Editing a nanobody against KhpA

The target is the RNA-binding protein KhpA from Desulfobacula phenolica, and the binder is a nanobody of 120 residues. Each effect rests on a model's assessment of the interface, so structures and outcomes alike are computed, not measured.

Target sequence: MAPPLIRRNEFGMKTITKKIVQVLVDEPELVCVTEICGKNISILELQVSKSDVGKVIGKQGRTANALRIILSAVSAKAKKRVVLEIID

Starting binder: QVQLQESGGGLVQAGGSLRLSCAASGRTDSISVYAWFRQTPGKEREFVAAILLRSGRQLYADSVKGRLTISRGNAKNTVSLQMNVLKPDDTAVYYCAARVISPGEAADYWGQGTQVTVSS

Numbering runs sequentially along each chain, without an antibody scheme. The starting design lies across a face of the target made mostly of strands. The binder's framework F47 and CDR2 residues L52 and L59 cover a hydrophobic patch around target I43, with binder S55 hydrogen bonding to target E85 at its edge. In CDR1, S32 and V33 meet target E45. In CDR3, R99 hydrogen bonds to target T34 and the backbone of E35, while I101 rests against target C32, Q47 and I87.

Every edit is in the binder, and each mutant is compared with the baseline, the best design so far.

1. Q: How does L52M alter the interaction with the target? A: It is predicted to diminish it. This CDR2 residue lies against target I43 and E85 as either leucine or methionine. Elsewhere, binder R57 gains a salt bridge to target E85 but nears the like-charged target R68, and binder E44, F47 and I101 each lose contact with a partner. The more flexible methionine may seat the binder less well.

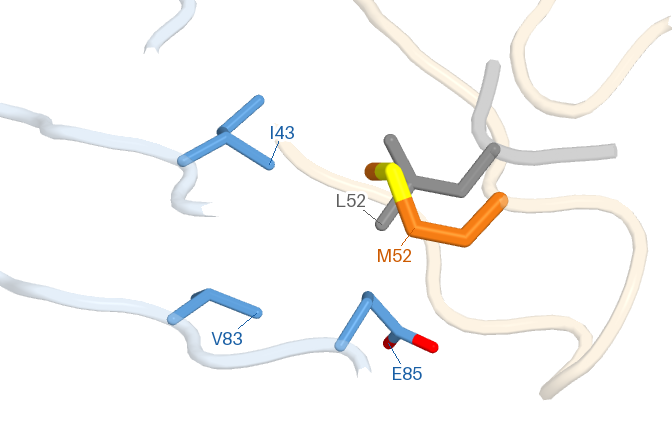
L52M beside target I43, V83 and E85, with the old side chain gray, the new one orange and target residues blue, as in all the close-ups. Only one of the repeated predictions is pictured each time, with dashes for its possible hydrogen bonds; the text counts only contacts that most of the models share.

2. Q: Is binding weaker or stronger with L52F, L59E and I101T? A: Weaker, the model predicts. The mutant cannot be placed reliably, so its contacts are unknown. L52F adds bulk by target I43, L59E puts a charge where leucine covers target I41, I43 and V83, and I101T shrinks a hydrophobic CDR3 contact. Any of these could contribute.

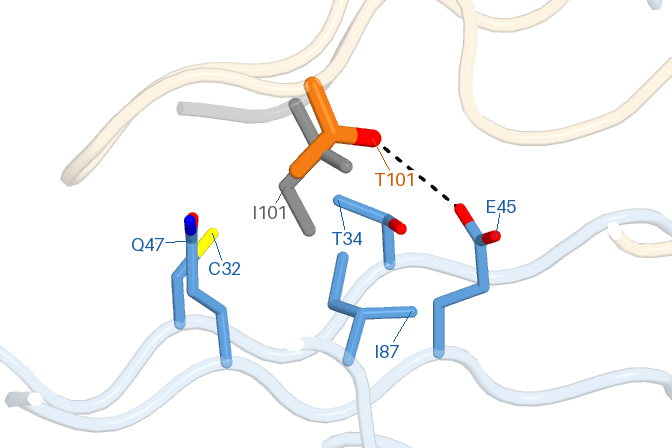
I101T with target C32, T34, E45, Q47 and I87.

3. Q: Does the mutant with R99Y, P103L and A106F hold the target more tightly? A: Seemingly not; its predicted grip loosens greatly, and no dependable pose emerges. These CDR3 edits replace the arginine bonded to target T34 and E35, a proline against target Q47, and an alanine grazing target C32 and T34. Their separate effects cannot be read here.

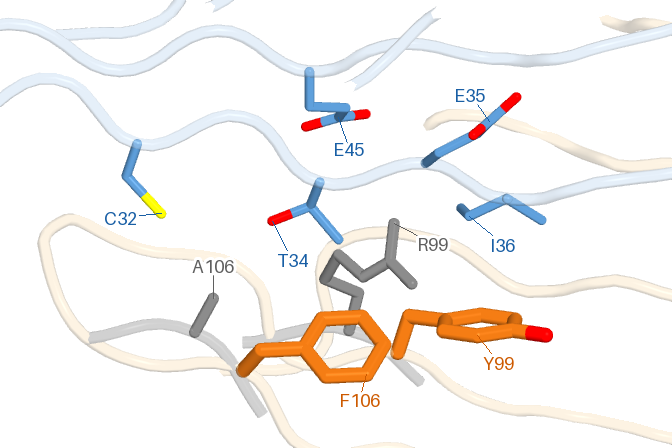
R99Y and A106F with target C32, T34, E35, I36 and E45.

4. Q: What do S30N, L52F and S102T mean for binding? A: Reduced binding is predicted, with no trustworthy placement. In the baseline, binder S30 has no lasting contact and S102 only brushes target Q47. That makes crowding by the ring at 52 a reasonable suspect, although L52F is not tested alone.

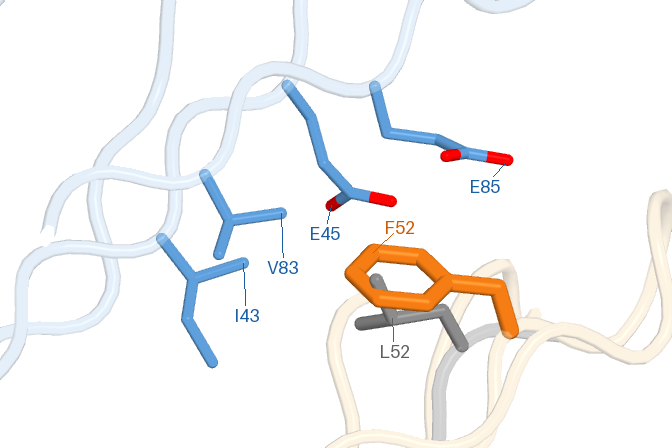
L52F with target I43, E45, V83 and E85.

5. Q: How does A50I change the interaction? A: The modelled interaction is diminished, and the binder's position becomes uncertain. This CDR2 alanine just reaches target I43. Isoleucine suits a hydrophobic patch chemically, but there may be too little room for its branched side chain.

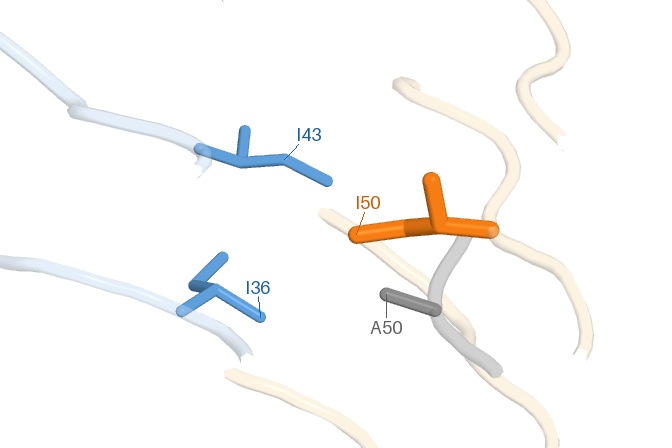
A50I with target I36 and I43.

6. Q: Weaker or stronger with R99E? A: Much weaker in the prediction, with no credible pose. The CDR3 arginine lies along target T34 and hydrogen bonds to it and to the backbone of E35. Glutamate is shorter, cannot donate such bonds, and probably brings a negative charge uncomfortably near target E45.

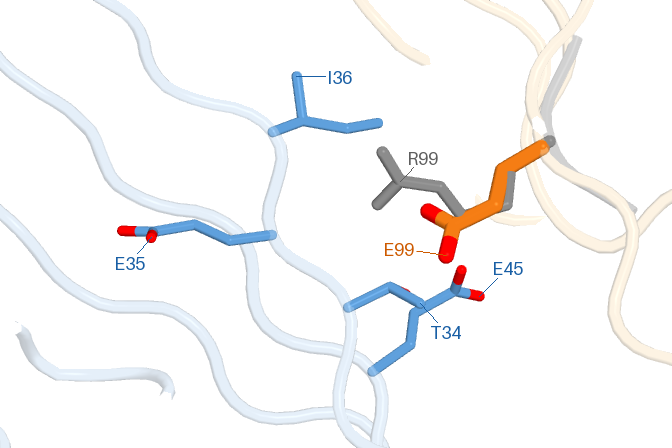
R99E, laid onto the earlier design's pose, with target T34, E35, I36 and E45.

7. Q: Does V33T tighten the hold on the target? A: Seemingly yes, as modelled. The CDR1 valine rests against target I36 and E45, whereas threonine hydrogen bonds to E45. Trading a methyl for a hydroxyl plausibly gives the carboxylate a polar partner without adding bulk. V33T joins the baseline.

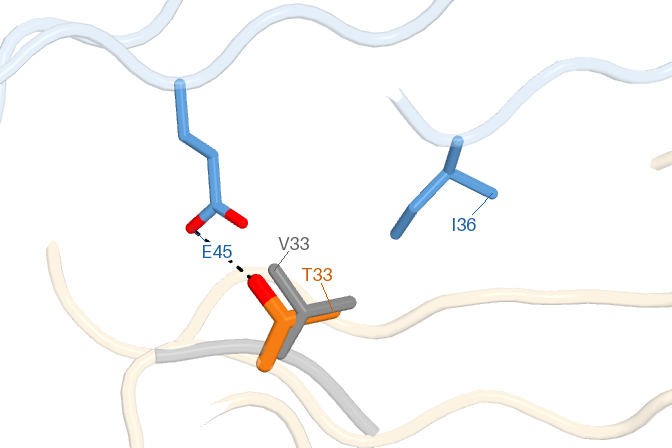
V33T with target I36 and E45.

8. Q: What is the consequence of S55K for binding? A: Greatly reduced binding is predicted. The CDR2 serine hydrogen bonds to target E85 through both side chain and backbone. Lysine scarcely reaches E85 despite its opposite charge, and a new hydrogen bond from binder D62 to target N40 does not compensate. A short side chain appears to fit this geometry better.

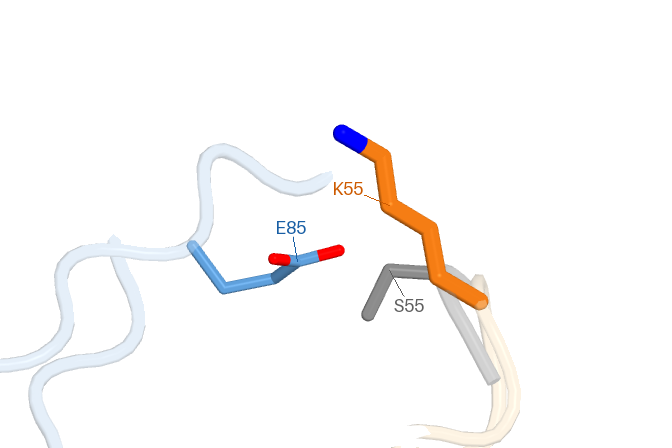
S55K with target E85.

9. Q: How does T33F affect the interaction? A: The computed interaction is diminished. Phenylalanine leans on target I36 and E45 but gives up the hydrogen bond to E45. Binder F47 also comes away from target I36, G38 and I43, suggesting that the large ring levers the framework off the hydrophobic patch.

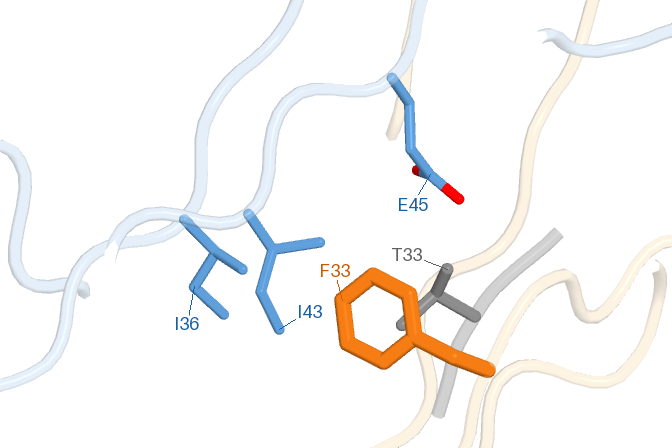
T33F with target I36, I43 and E45.

10. Q: Is binding weaker or stronger with I101F? A: Stronger, by prediction. The CDR3 isoleucine in this baseline touches target E45, Q47 and I87. Phenylalanine keeps these partners and extends to C32 and T34, while the backbone of binder G104 gains a hydrogen bond to target Q47. A flat ring of this size seems to cover the strand surface well. I101F is carried forward.

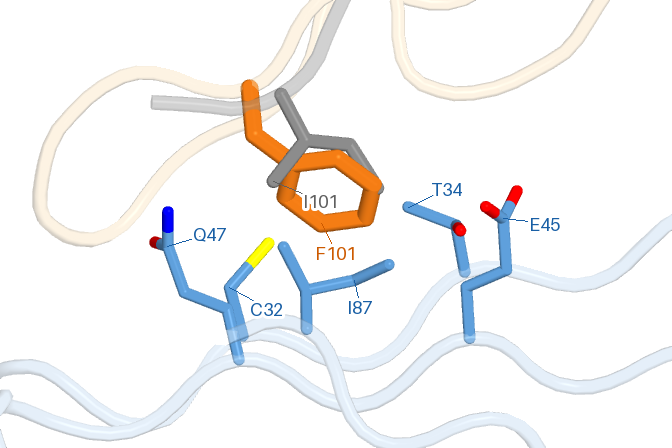
I101F with target C32, T34, E45, Q47 and I87.

11. Q: Do D29S, I31R and E105R give a tighter hold? A: Seemingly yes; the predicted grip firms. In CDR1, position 29 stays out of contact, while R31 hydrogen bonds to target Q47, which isoleucine does not engage. In CDR3, the glutamate at 105 only skims target C32 and Q47, but the arginine's backbone bonds to Q47. The pose shifts: binder R57 forms a salt bridge with target E85, while binder S32 loses its bond to target E45, L52 leaves target I43, and the S55 backbone releases E85. Added positive charge may suit this acidic face, but no edit can be singled out. All three enter the baseline.

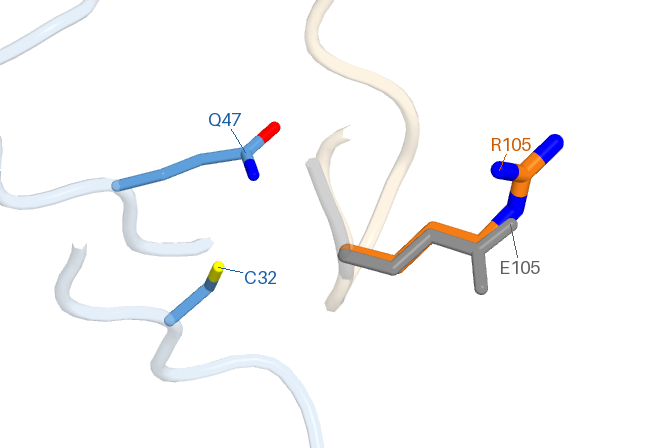
E105R with target C32 and Q47.

12. Q: What does G104E do to binding? A: Binding is predicted to fall. The CDR3 glycine lightly meets target L30, C32 and Q47, and glutamate settles against L30. Binder S55 gains a hydrogen bond to target E85, but binder R57 loses its salt bridge there. A charge is a poor match for leucine, and the loop may also need glycine's flexibility.

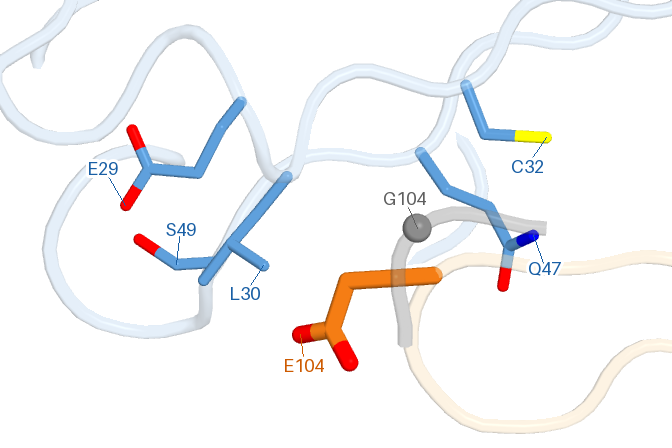
G104E with target E29, L30, C32, Q47 and S49.

13. Q: How do R31I, T33V and S102T alter the interaction? A: They leave the predicted interaction about unaltered. Binder positions 31 and 102 lose their hydrogen bonds to target Q47, and 33 trades its bond to target E45 for packing against I36 and E45. The salt bridges from binder R57 and D62 also go. In return, binder S32 bonds to target E45, L52 regains target I43, and the R54 backbone bonds to target E85. Gains may offset losses, and the baseline stays.

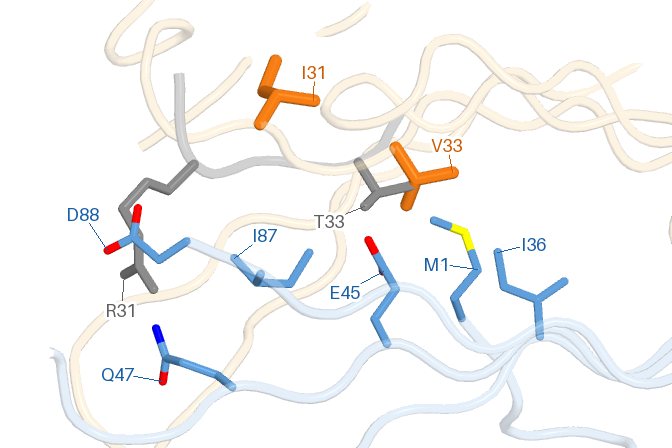
T33V and R31I with target M1, I36, E45, Q47, I87 and D88.

14. Q: Weaker or stronger with R31I, T33V and P103R? A: Far weaker, as computed. Positions 31 and 33 again lose their hydrogen bonds. At 103, a proline grazing target L30 and Q47 becomes an arginine whose backbone bonds to Q47. The pose moves, with binder F47 leaving target I36 and R57 leaving target E85, though binder S32, L52 and S55 recover earlier contacts. Comparison with mutant 13 casts suspicion on P103R, but the two also differ at 102.

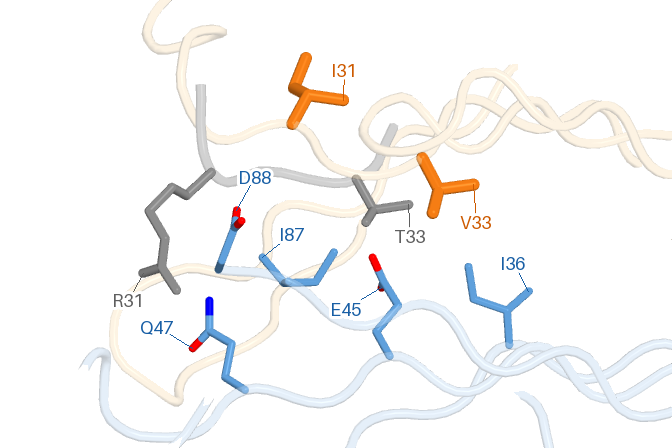
T33V and R31I with target I36, E45, Q47, I87 and D88.

15. Q: Does R99Y hold the target more tightly? A: Seemingly not; the modelled grip loosens sharply, and the binder finds no reliable position. In this baseline R99 forms a salt bridge with target E45 as well as bonding to target T34 and E35. Tyrosine, like the glutamate earlier, lacks the flexible, positively charged arm that probably makes this network possible.

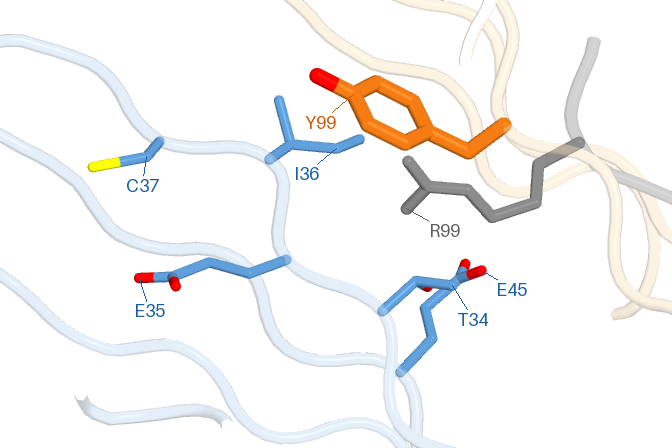
R99Y with target T34, E35, I36, C37 and E45.

16. Q: What follows for binding from P103V? A: Predicted binding is essentially unaltered. Valine rests more fully on target L30 than the CDR3 proline does, and binder R54 gains a hydrogen bond to the backbone of target D88. Neither brings a clear benefit, though a compact substitute seems tolerated. The baseline keeps proline.

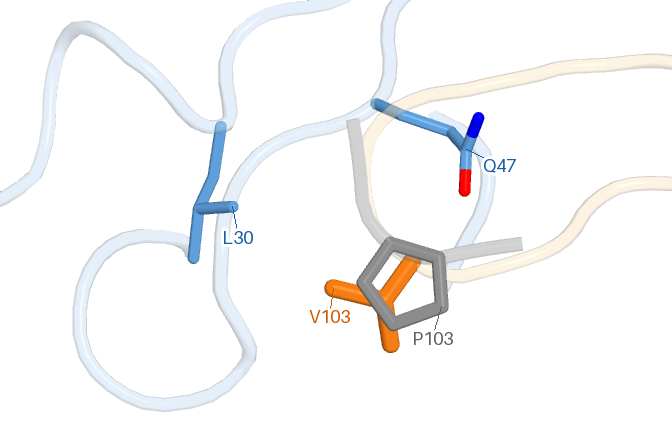
P103V with target L30 and Q47.

17. Q: How do R31L, L52S and F101Y change the interaction? A: It is diminished in the model. Binder L31 cannot keep the hydrogen bond to target Q47, and S52 gives up leucine's packing against target E85 and I87. Y101 adds hydrogen bonds to target T34 and E45, and the backbone bond to Q47 passes from binder R105 to G104. The losses may outweigh the new bonds, but tyrosine's own effect is unknown.

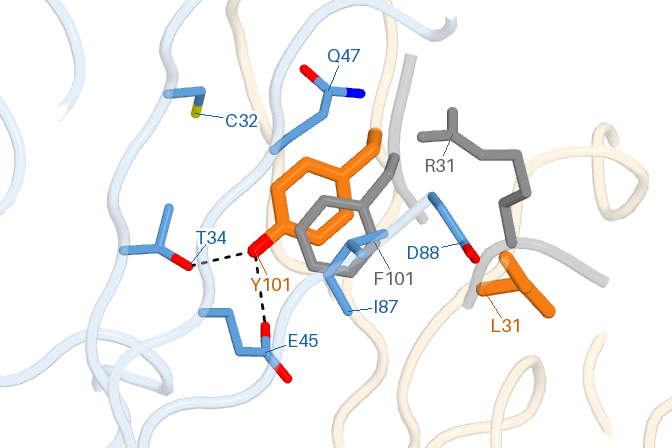
F101Y and R31L with target C32, T34, E45, Q47, I87 and D88.

18. Q: Is binding weaker or stronger with F101W? A: Weaker, according to the prediction. Tryptophan keeps target E45, Q47 and I87 and also reaches C32 and T34. Binder R31 and R105 lose their hydrogen bonds to Q47, although the backbones of binder G104 and Y60 gain bonds to target Q47 and R81, respectively. The larger ring probably overfills the site and displaces its neighbours.

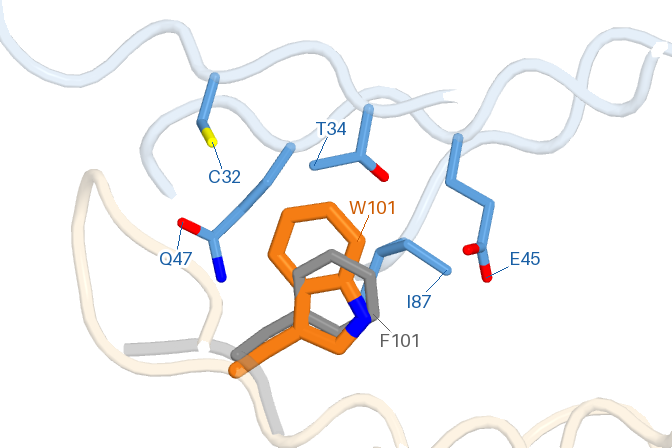
F101W with target C32, T34, E45, Q47 and I87.

19. Q: Does P103F give a tighter hold? A: Seemingly not; the predicted grip loosens. Phenylalanine, like proline, only skims target L30 and Q47, and the backbone of binder S102 loses its hydrogen bond to Q47. Since valine is tolerated here, the ring's bulk may be what unsettles the loop.

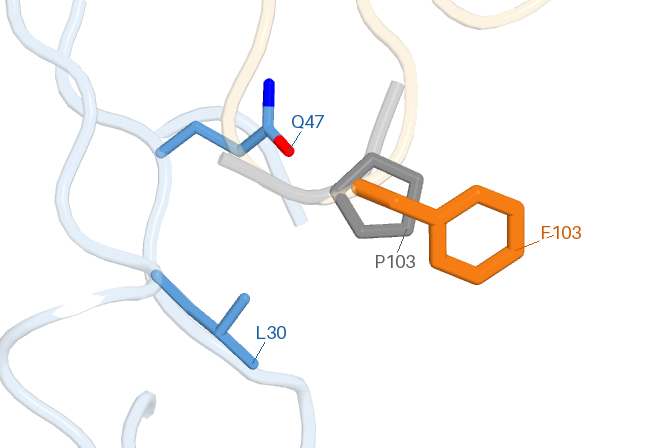
P103F with target L30 and Q47.

The best design overall is mutant 11, which carries D29S, I31R, V33T, I101F and E105R. It is predicted to bind far better than the starting design, and its interface is modelled with confidence.

Final binder: QVQLQESGGGLVQAGGSLRLSCAASGRTSSRSTYAWFRQTPGKEREFVAAILLRSGRQLYADSVKGRLTISRGNAKNTVSLQMNVLKPDDTAVYYCAARVFSPGRAADYWGQGTQVTVSS

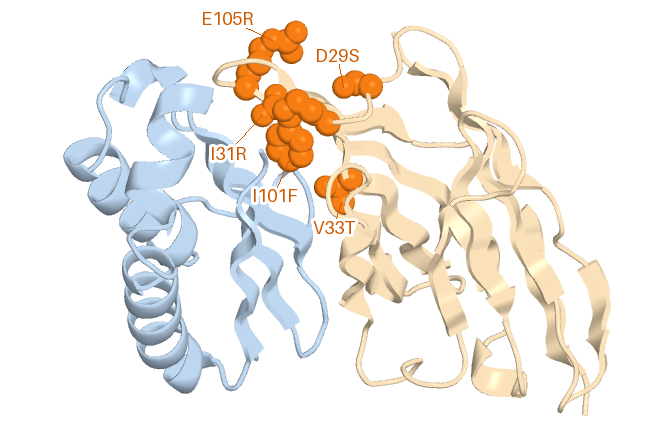
The whole final complex, with the target pale blue, the binder pale orange and the side chains that differ from the start as orange spheres.

For this target, the predictions favor arginine at binder position 99, tying together target T34, the E35 backbone and E45. They favor a small hydroxyl-bearing threonine at 33, facing target E45, and phenylalanine at 101, over target E45, Q47 and I87, where isoleucine seems too small and tryptophan too large. Target Q47 takes hydrogen bonds from binder R31 and the backbones of S102 and R105, though the benefit of the arginines at 31 and 105 appears only within a group of edits.

On the other side of the interface, the favored design keeps hydrophobic side chains: binder F47 and L59 over the patch around target I43, and L52 against target E85 and I87. Binder R57 and D62 add salt bridges to target E85 and R81, respectively.

The predictions argue against replacing binder R99 with glutamate or tyrosine, and against methionine at 52, isoleucine at 50, lysine at 55, glutamate at 104, or phenylalanine at 33 or 103. On this face, they favor side chains sized to their sites over extra bulk or a matching charge alone.